The target is a bacterial Single Cache domain-containing protein.

Target sequence: MKGIGWLVGLAVLAVGLPLRAQQPGSDILPGEAIGAARIGMAMDEVVRVAQGFGQTRDQAREAGREVCNVDDGVGICAYDYYFYEDKREATQTPGLVLAVVTDDPRFKLRGGVGVGSTLVEFLRAYDTNPEWLGGGYLEWTSKGLLVGLRRGARGAEVAVVGVFKPRPSAVRAEAGTGRGAGAYP

Starting minibinder sequence: MSEEEEERLRELRIELEEAFQKAIKKATSPEEKYEIERLFALAQKEFEKKKEDSIKELIEILKELAE

All structures and binding effects described here are computed, not measured.

The first mutant, K51→V/S54→V, changes a loop residue and a helix 3 residue of the starting binder, which has no reliable placement on the target and so no assignable contacts. It is predicted to bind more weakly. Its placement is also uncertain, so contacts cannot explain the loss, and both valines are dropped.

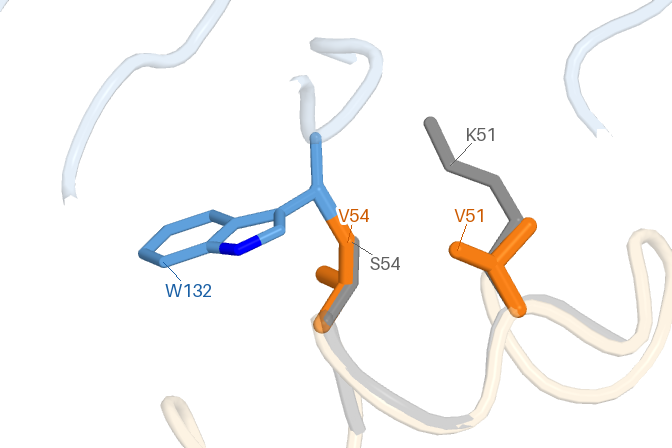
K51→V/S54→V near target W132, with the old binder laid onto the new pose, old side chains in gray, new ones in orange and target residues in blue. Only one of the repeated predictions is pictured each time, with dashes for its possible hydrogen bonds; only those that persist from model to model count as bonds in the text.

E31→D/E46→Q shortens one acidic side chain and neutralizes another, both in helix 2 of the starting binder. This mutant is a better predicted binder and becomes the best design so far. It has a defined position, with D31 grazing target R124 and Q46 grazing target W132. These faint contacts do not show which substitution matters.

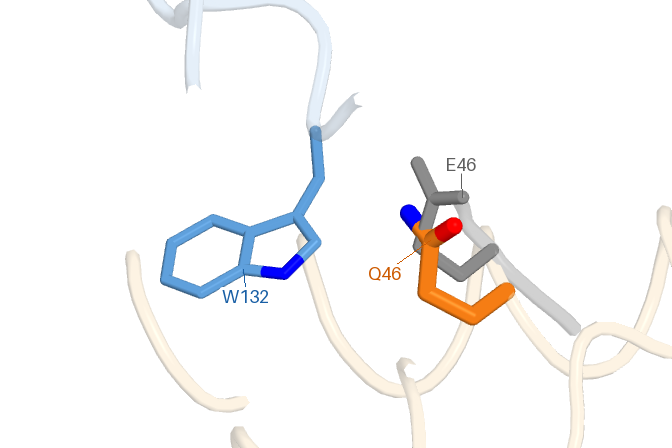
E46→Q beside target W132.

E35→D/R38→F/K51→R alters three contacting residues. In helix 2, E35 lies against target V120, L123 and R124, while R38 touches target L123 and D127 and hydrogen-bonds to N129 and the backbone of L123, Y126 and T128. Binder K51 hydrogen-bonds to the backbone of target W132. The mutant is predicted to bind far more weakly and is discarded. It no longer docks reliably. Phenylalanine cannot replace arginine's hydrogen bonds, a plausible cause, though the other substitutions may contribute.

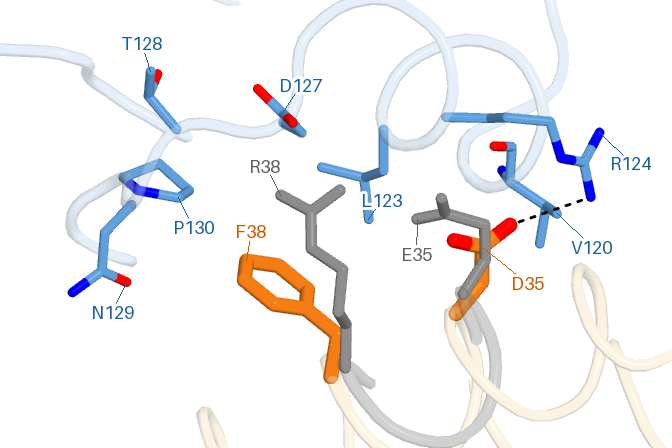
R38→F and E35→D with target V120, L123, R124 and D127 through P130.

E35→Y places an aromatic ring where the glutamate meets V120, L123 and R124 on the target helix. The result is a poorer predicted binder, so E35 stays. No dependable binding mode emerges, and the larger side chain may fit this spot less well.

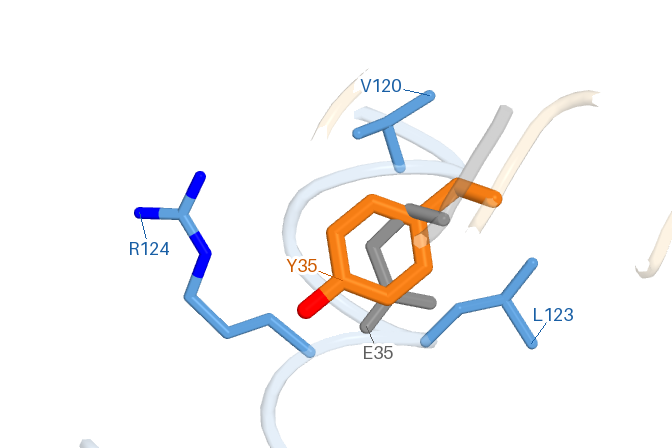
E35→Y with target V120, L123 and R124.

L42→I moves the branch point of a helix 2 side chain that rests on target P130. The mutant is predicted to bind more tightly and is carried forward. I42 keeps that contact and adds target N129 and W132, while binder S54 also comes against W132. The gain probably reflects a closer fit where the target's loop runs into a strand.

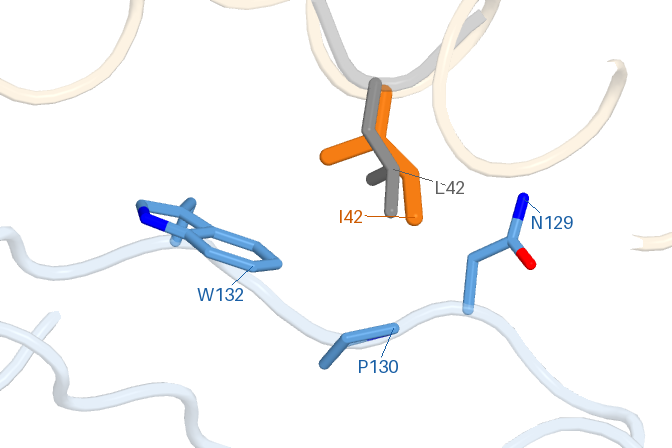
L42→I with target N129, P130 and W132.

L58→K introduces a charge in helix 3, where the leucine sits against target W132. Predicted binding is much weaker, and L58 is retained. The mutant cannot be placed with confidence. A likely reason is that covering the tryptophan ring suits a nonpolar side chain, whereas lysine's charged end is costly to withdraw from water.

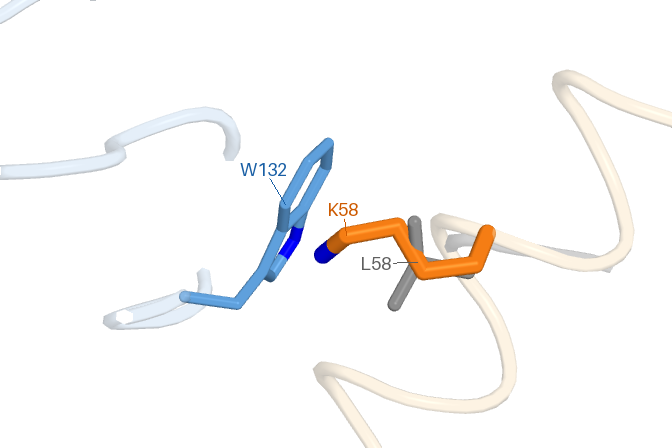
L58→K near target W132, with the mutant laid onto the earlier design's pose.

E35→Y/L58→I, made with I42 now present, replaces the glutamate facing target V120, L123 and R124 and the leucine facing target W132. It is a poorer predicted binder and is not kept. Both new residues retain those partners. Binder S54 gains a hydrogen bond to the backbone of target G134 and binder E57 meets target W132, but binder L39 and L65 lose target L123 and V120, respectively. The lost nonpolar packing may outweigh the gains.

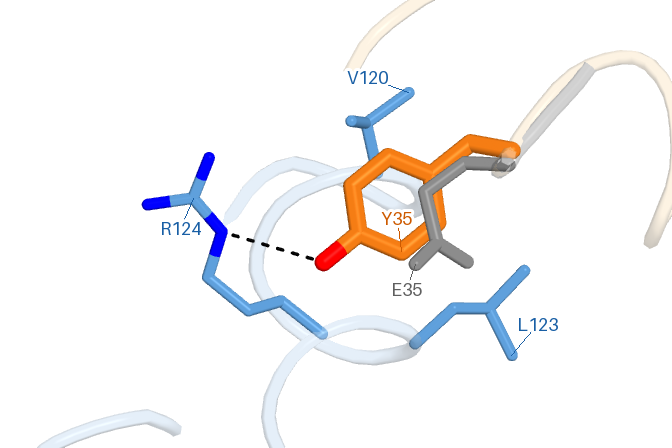
E35→Y beside target V120, L123 and R124.

S54→N exchanges a small hydroxyl for a longer amide at a helix 3 position that touches target W132. This mutant is predicted to bind far more tightly and becomes the best design so far. N54 stays against W132 and hydrogen-bonds to its backbone, while binder K51 gives up its own bond there. Binder R38 and E57 also lose contact with target D127 and G134, respectively. The amide appears well suited to the exposed backbone of this strand, although one hydrogen bond need not explain the whole gain.

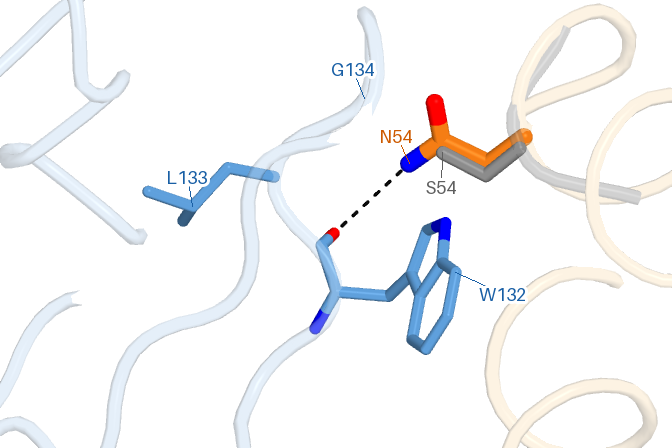
S54→N with target W132, L133 and G134.

R38→M/K49→Y removes two positive charges from helix 2. R38 hydrogen-bonds to target N129 and the backbone of L123, Y126 and T128, and K49 forms a salt bridge with target E131. The mutant is a far poorer predicted binder and is set aside. M38 keeps only the packing against target L123, and Y49 scarcely reaches target E131. The binder shifts, bringing its Y34 onto target V120 and R124 and drawing its E35 and L39 off target L123. Loss of the polar anchors is the likely cause, but their shares cannot be separated.

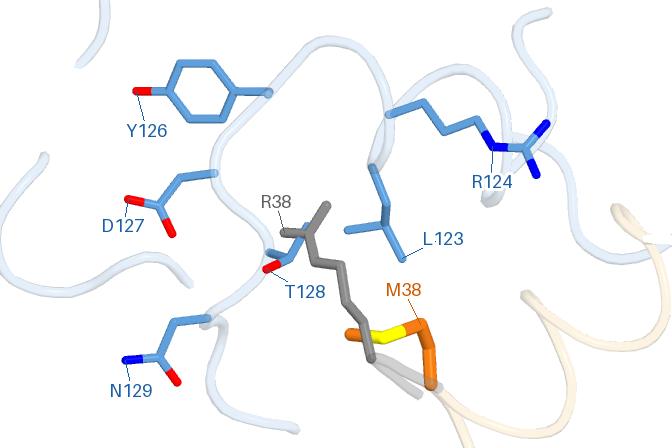
R38→M with target L123, R124 and Y126 through N129.

Y34→F/L39→Y/Q46→N changes three residues along helix 2. Y34 has no consistent partner, L39 contacts target L119 and L123, and Q46 only brushes target W132. The combination is predicted to bind more tightly, and all three substitutions are carried forward. The binder settles differently: F34 lies across target V120, L123, R124 and T128, Y39 spans target L119 and W132, and N46 remains marginal. Binder D31 meets target V120, and binder K45 bonds to target E131 and the backbone of P130, while binder E35 and R38 give up some contacts with the target helix. Broader aromatic coverage may explain the gain, though no substitution is tested alone.

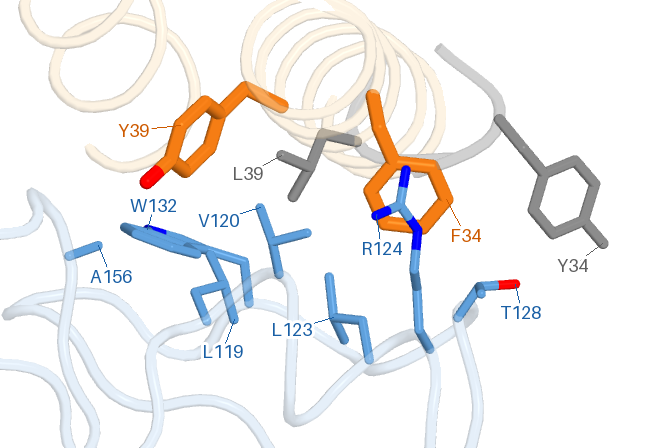
L39→Y and Y34→F with target L119, V120, L123, R124, T128 and W132.

N54→S restores the original serine where the asparagine contacts target W132 and hydrogen-bonds to its backbone. The reversion is predicted to bind more weakly, so N54 remains. Serine makes the same kinds of contact, while binder F34 loses target T128 and binder I42 regains target P130. The preference for asparagine thus holds in two backgrounds, but the contacts do not clearly account for it here.

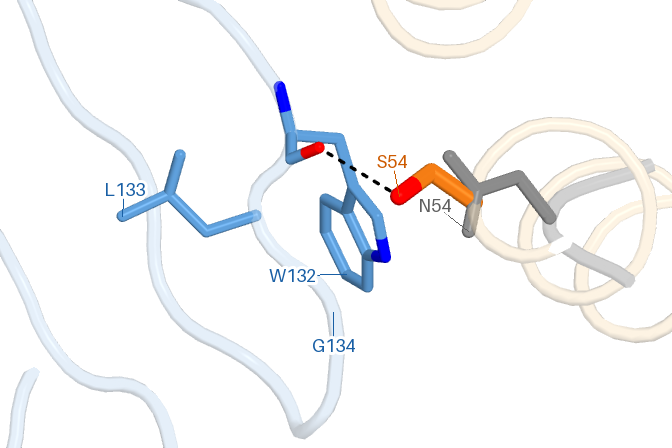
N54→S with target W132, L133 and G134.

D31→N/F34→Q puts two amides opposite the target helix. D31 touches target V120 and forms a salt bridge with R124, and F34 covers target V120, L123, R124 and T128. This mutant is a much poorer predicted binder and is dropped. N31 only skims target T118, V120 and R154, while Q34 touches target V120 and hydrogen-bonds to R124. The binder moves, and its E35 pairs with target R151. The new polar contacts probably fail to repay the combined loss of the R124 salt bridge and the aromatic packing.

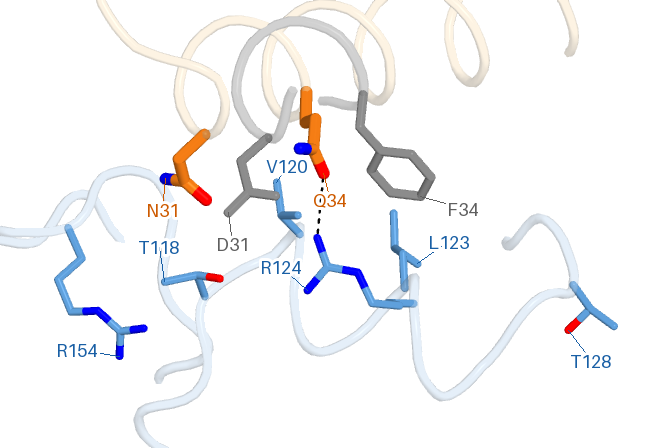
F34→Q and D31→N with target T118, V120, L123, R124, T128 and R154.

N54→H/E57→Q/L58→Y replaces three helix 3 residues that lie against target W132. N54 also bonds to its backbone, and E57 hydrogen-bonds to target W132 and the backbone of G135 while touching G134. The mutant is predicted to bind far more weakly, leaving the best design so far unchanged. It has no well-defined position. Two added rings may crowd the tryptophan, and the lost charge may also matter.

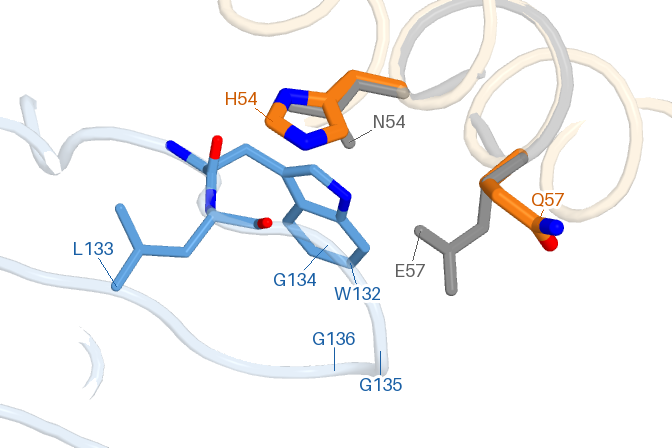
E57→Q and N54→H near target W132 through G136, with the mutant laid onto the earlier design's pose.

E57→Q alone keeps roughly the shape but removes the charge of the side chain that engages target W132, G134 and G135. It is a far poorer predicted binder, and E57 is retained. This substitution is enough to leave the docking uncertain. A carboxylate accepts hydrogen bonds through both oxygens, whereas an amide has only one, so glutamine may be unable to satisfy the tryptophan and the glycine backbone together.

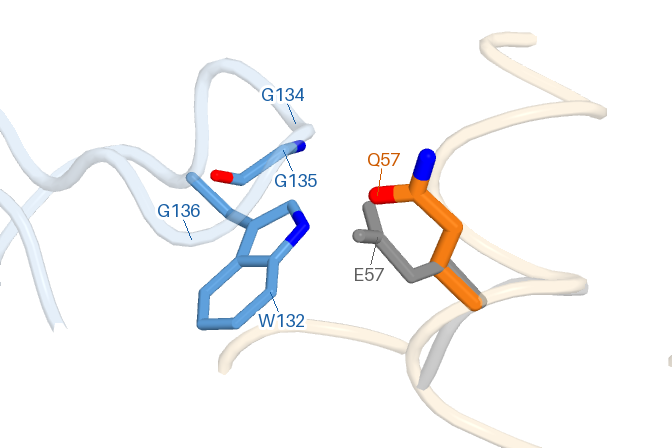
E57→Q near target W132, G134, G135 and G136, with the mutant laid onto the earlier design's pose.

D31→K reverses the charge of the helix 2 residue that touches target V120 and pairs with R124. The mutant is predicted to bind much more weakly and is discarded. No reliable complex emerges, probably because attraction to the target's arginine gives way to repulsion.

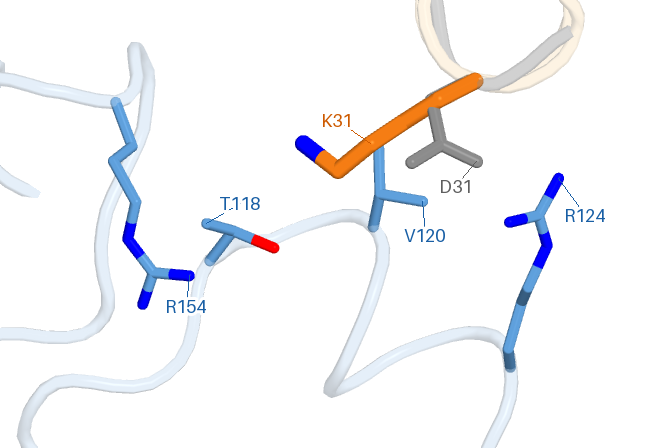
D31→K near target T118, V120, R124 and R154, with the mutant laid onto the earlier design's pose.

I42→F enlarges a helix 2 side chain whose only partner at this stage is target W132. The mutant is a better predicted binder and becomes the best design so far. F42 reaches target P130, W132 and L138. Binder N46 now hydrogen-bonds to the backbone of target W132 and binder K49 rests against target E131, although binder K45 loses its bonds to target P130 and E131. The ring likely fills this nonpolar patch more completely than isoleucine does.

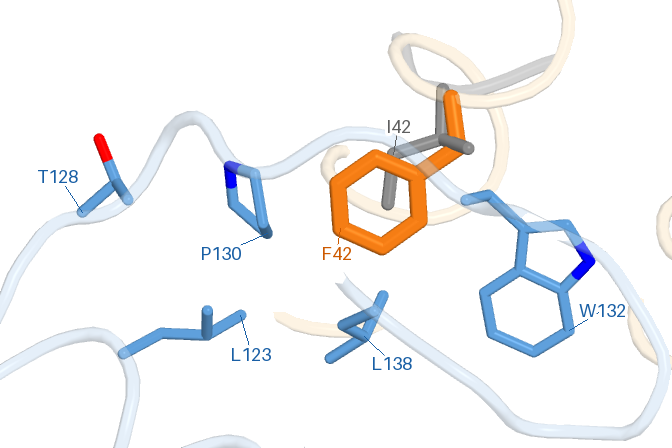
I42→F with target L123, T128, P130, W132 and L138.

K49→L puts a nonpolar residue in place of the helix 2 lysine that lies along target E131 and forms a salt bridge with it. Predicted binding is essentially unchanged, and K49 is kept. L49 makes only glancing contact with target E131. The salt bridge therefore seems to add little, perhaps because water competes for both charges.

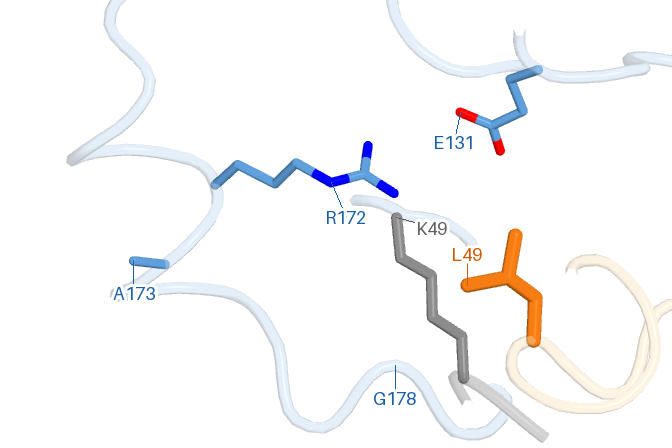
K49→L with target E131, R172, A173 and G178.

The best design overall is the I42→F mutant, which differs from the start by E31→D/Y34→F/L39→Y/L42→F/E46→N/S54→N. It is predicted to bind far more tightly than the starting minibinder, and its interface is modelled with confidence.

Final sequence: MSEEEEERLRELRIELEEAFQKAIKKATSPDEKFEIERYFAFAQKNFEKKKEDNIKELIEILKELAE

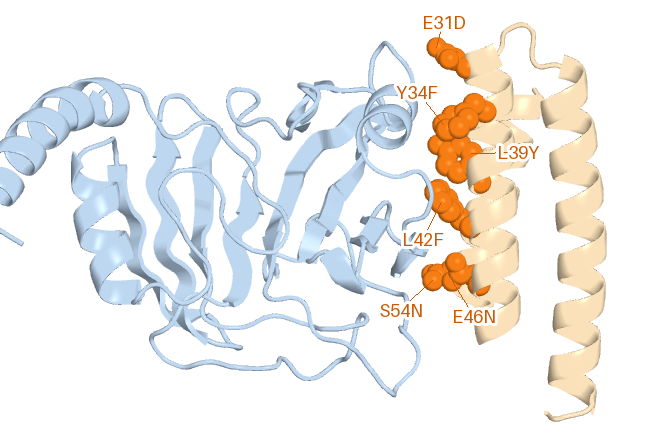
The whole final complex, with the target in pale blue, the binder in pale orange and side chains that differ from the start as orange spheres.

The predictions favor a binder that covers the target helix from L119 to R124 and surrounds target W132. On binder helix 2, this means aromatic side chains: F42 against target P130, W132 and L138, F34 over the target helix, and Y39 between target L119 and W132. Of these, only F42 is supported by a single substitution. On helix 3, nonpolar L58 and I61 add to the packing around the tryptophan.

The favored polar residues are an aspartate at binder position 31 facing target R124, an arginine at 38 bonding to target T128 and N129, an asparagine at 54 along the target strand, and a glutamate at 57 engaging target W132 and G135. In the final model, binder N54 bonds to the backbone of target L133 and binder N46 to that of target W132. Binder E64 pairs with target R151 but is untested, and the salt bridge from binder K49 appears dispensable.

The predictions disfavor lysine at binder position 31 or 58, glutamine at 57, serine at 54 and tyrosine at 35. They also disfavor the combinations that remove binder R38 or replace D31 and F34 with amides.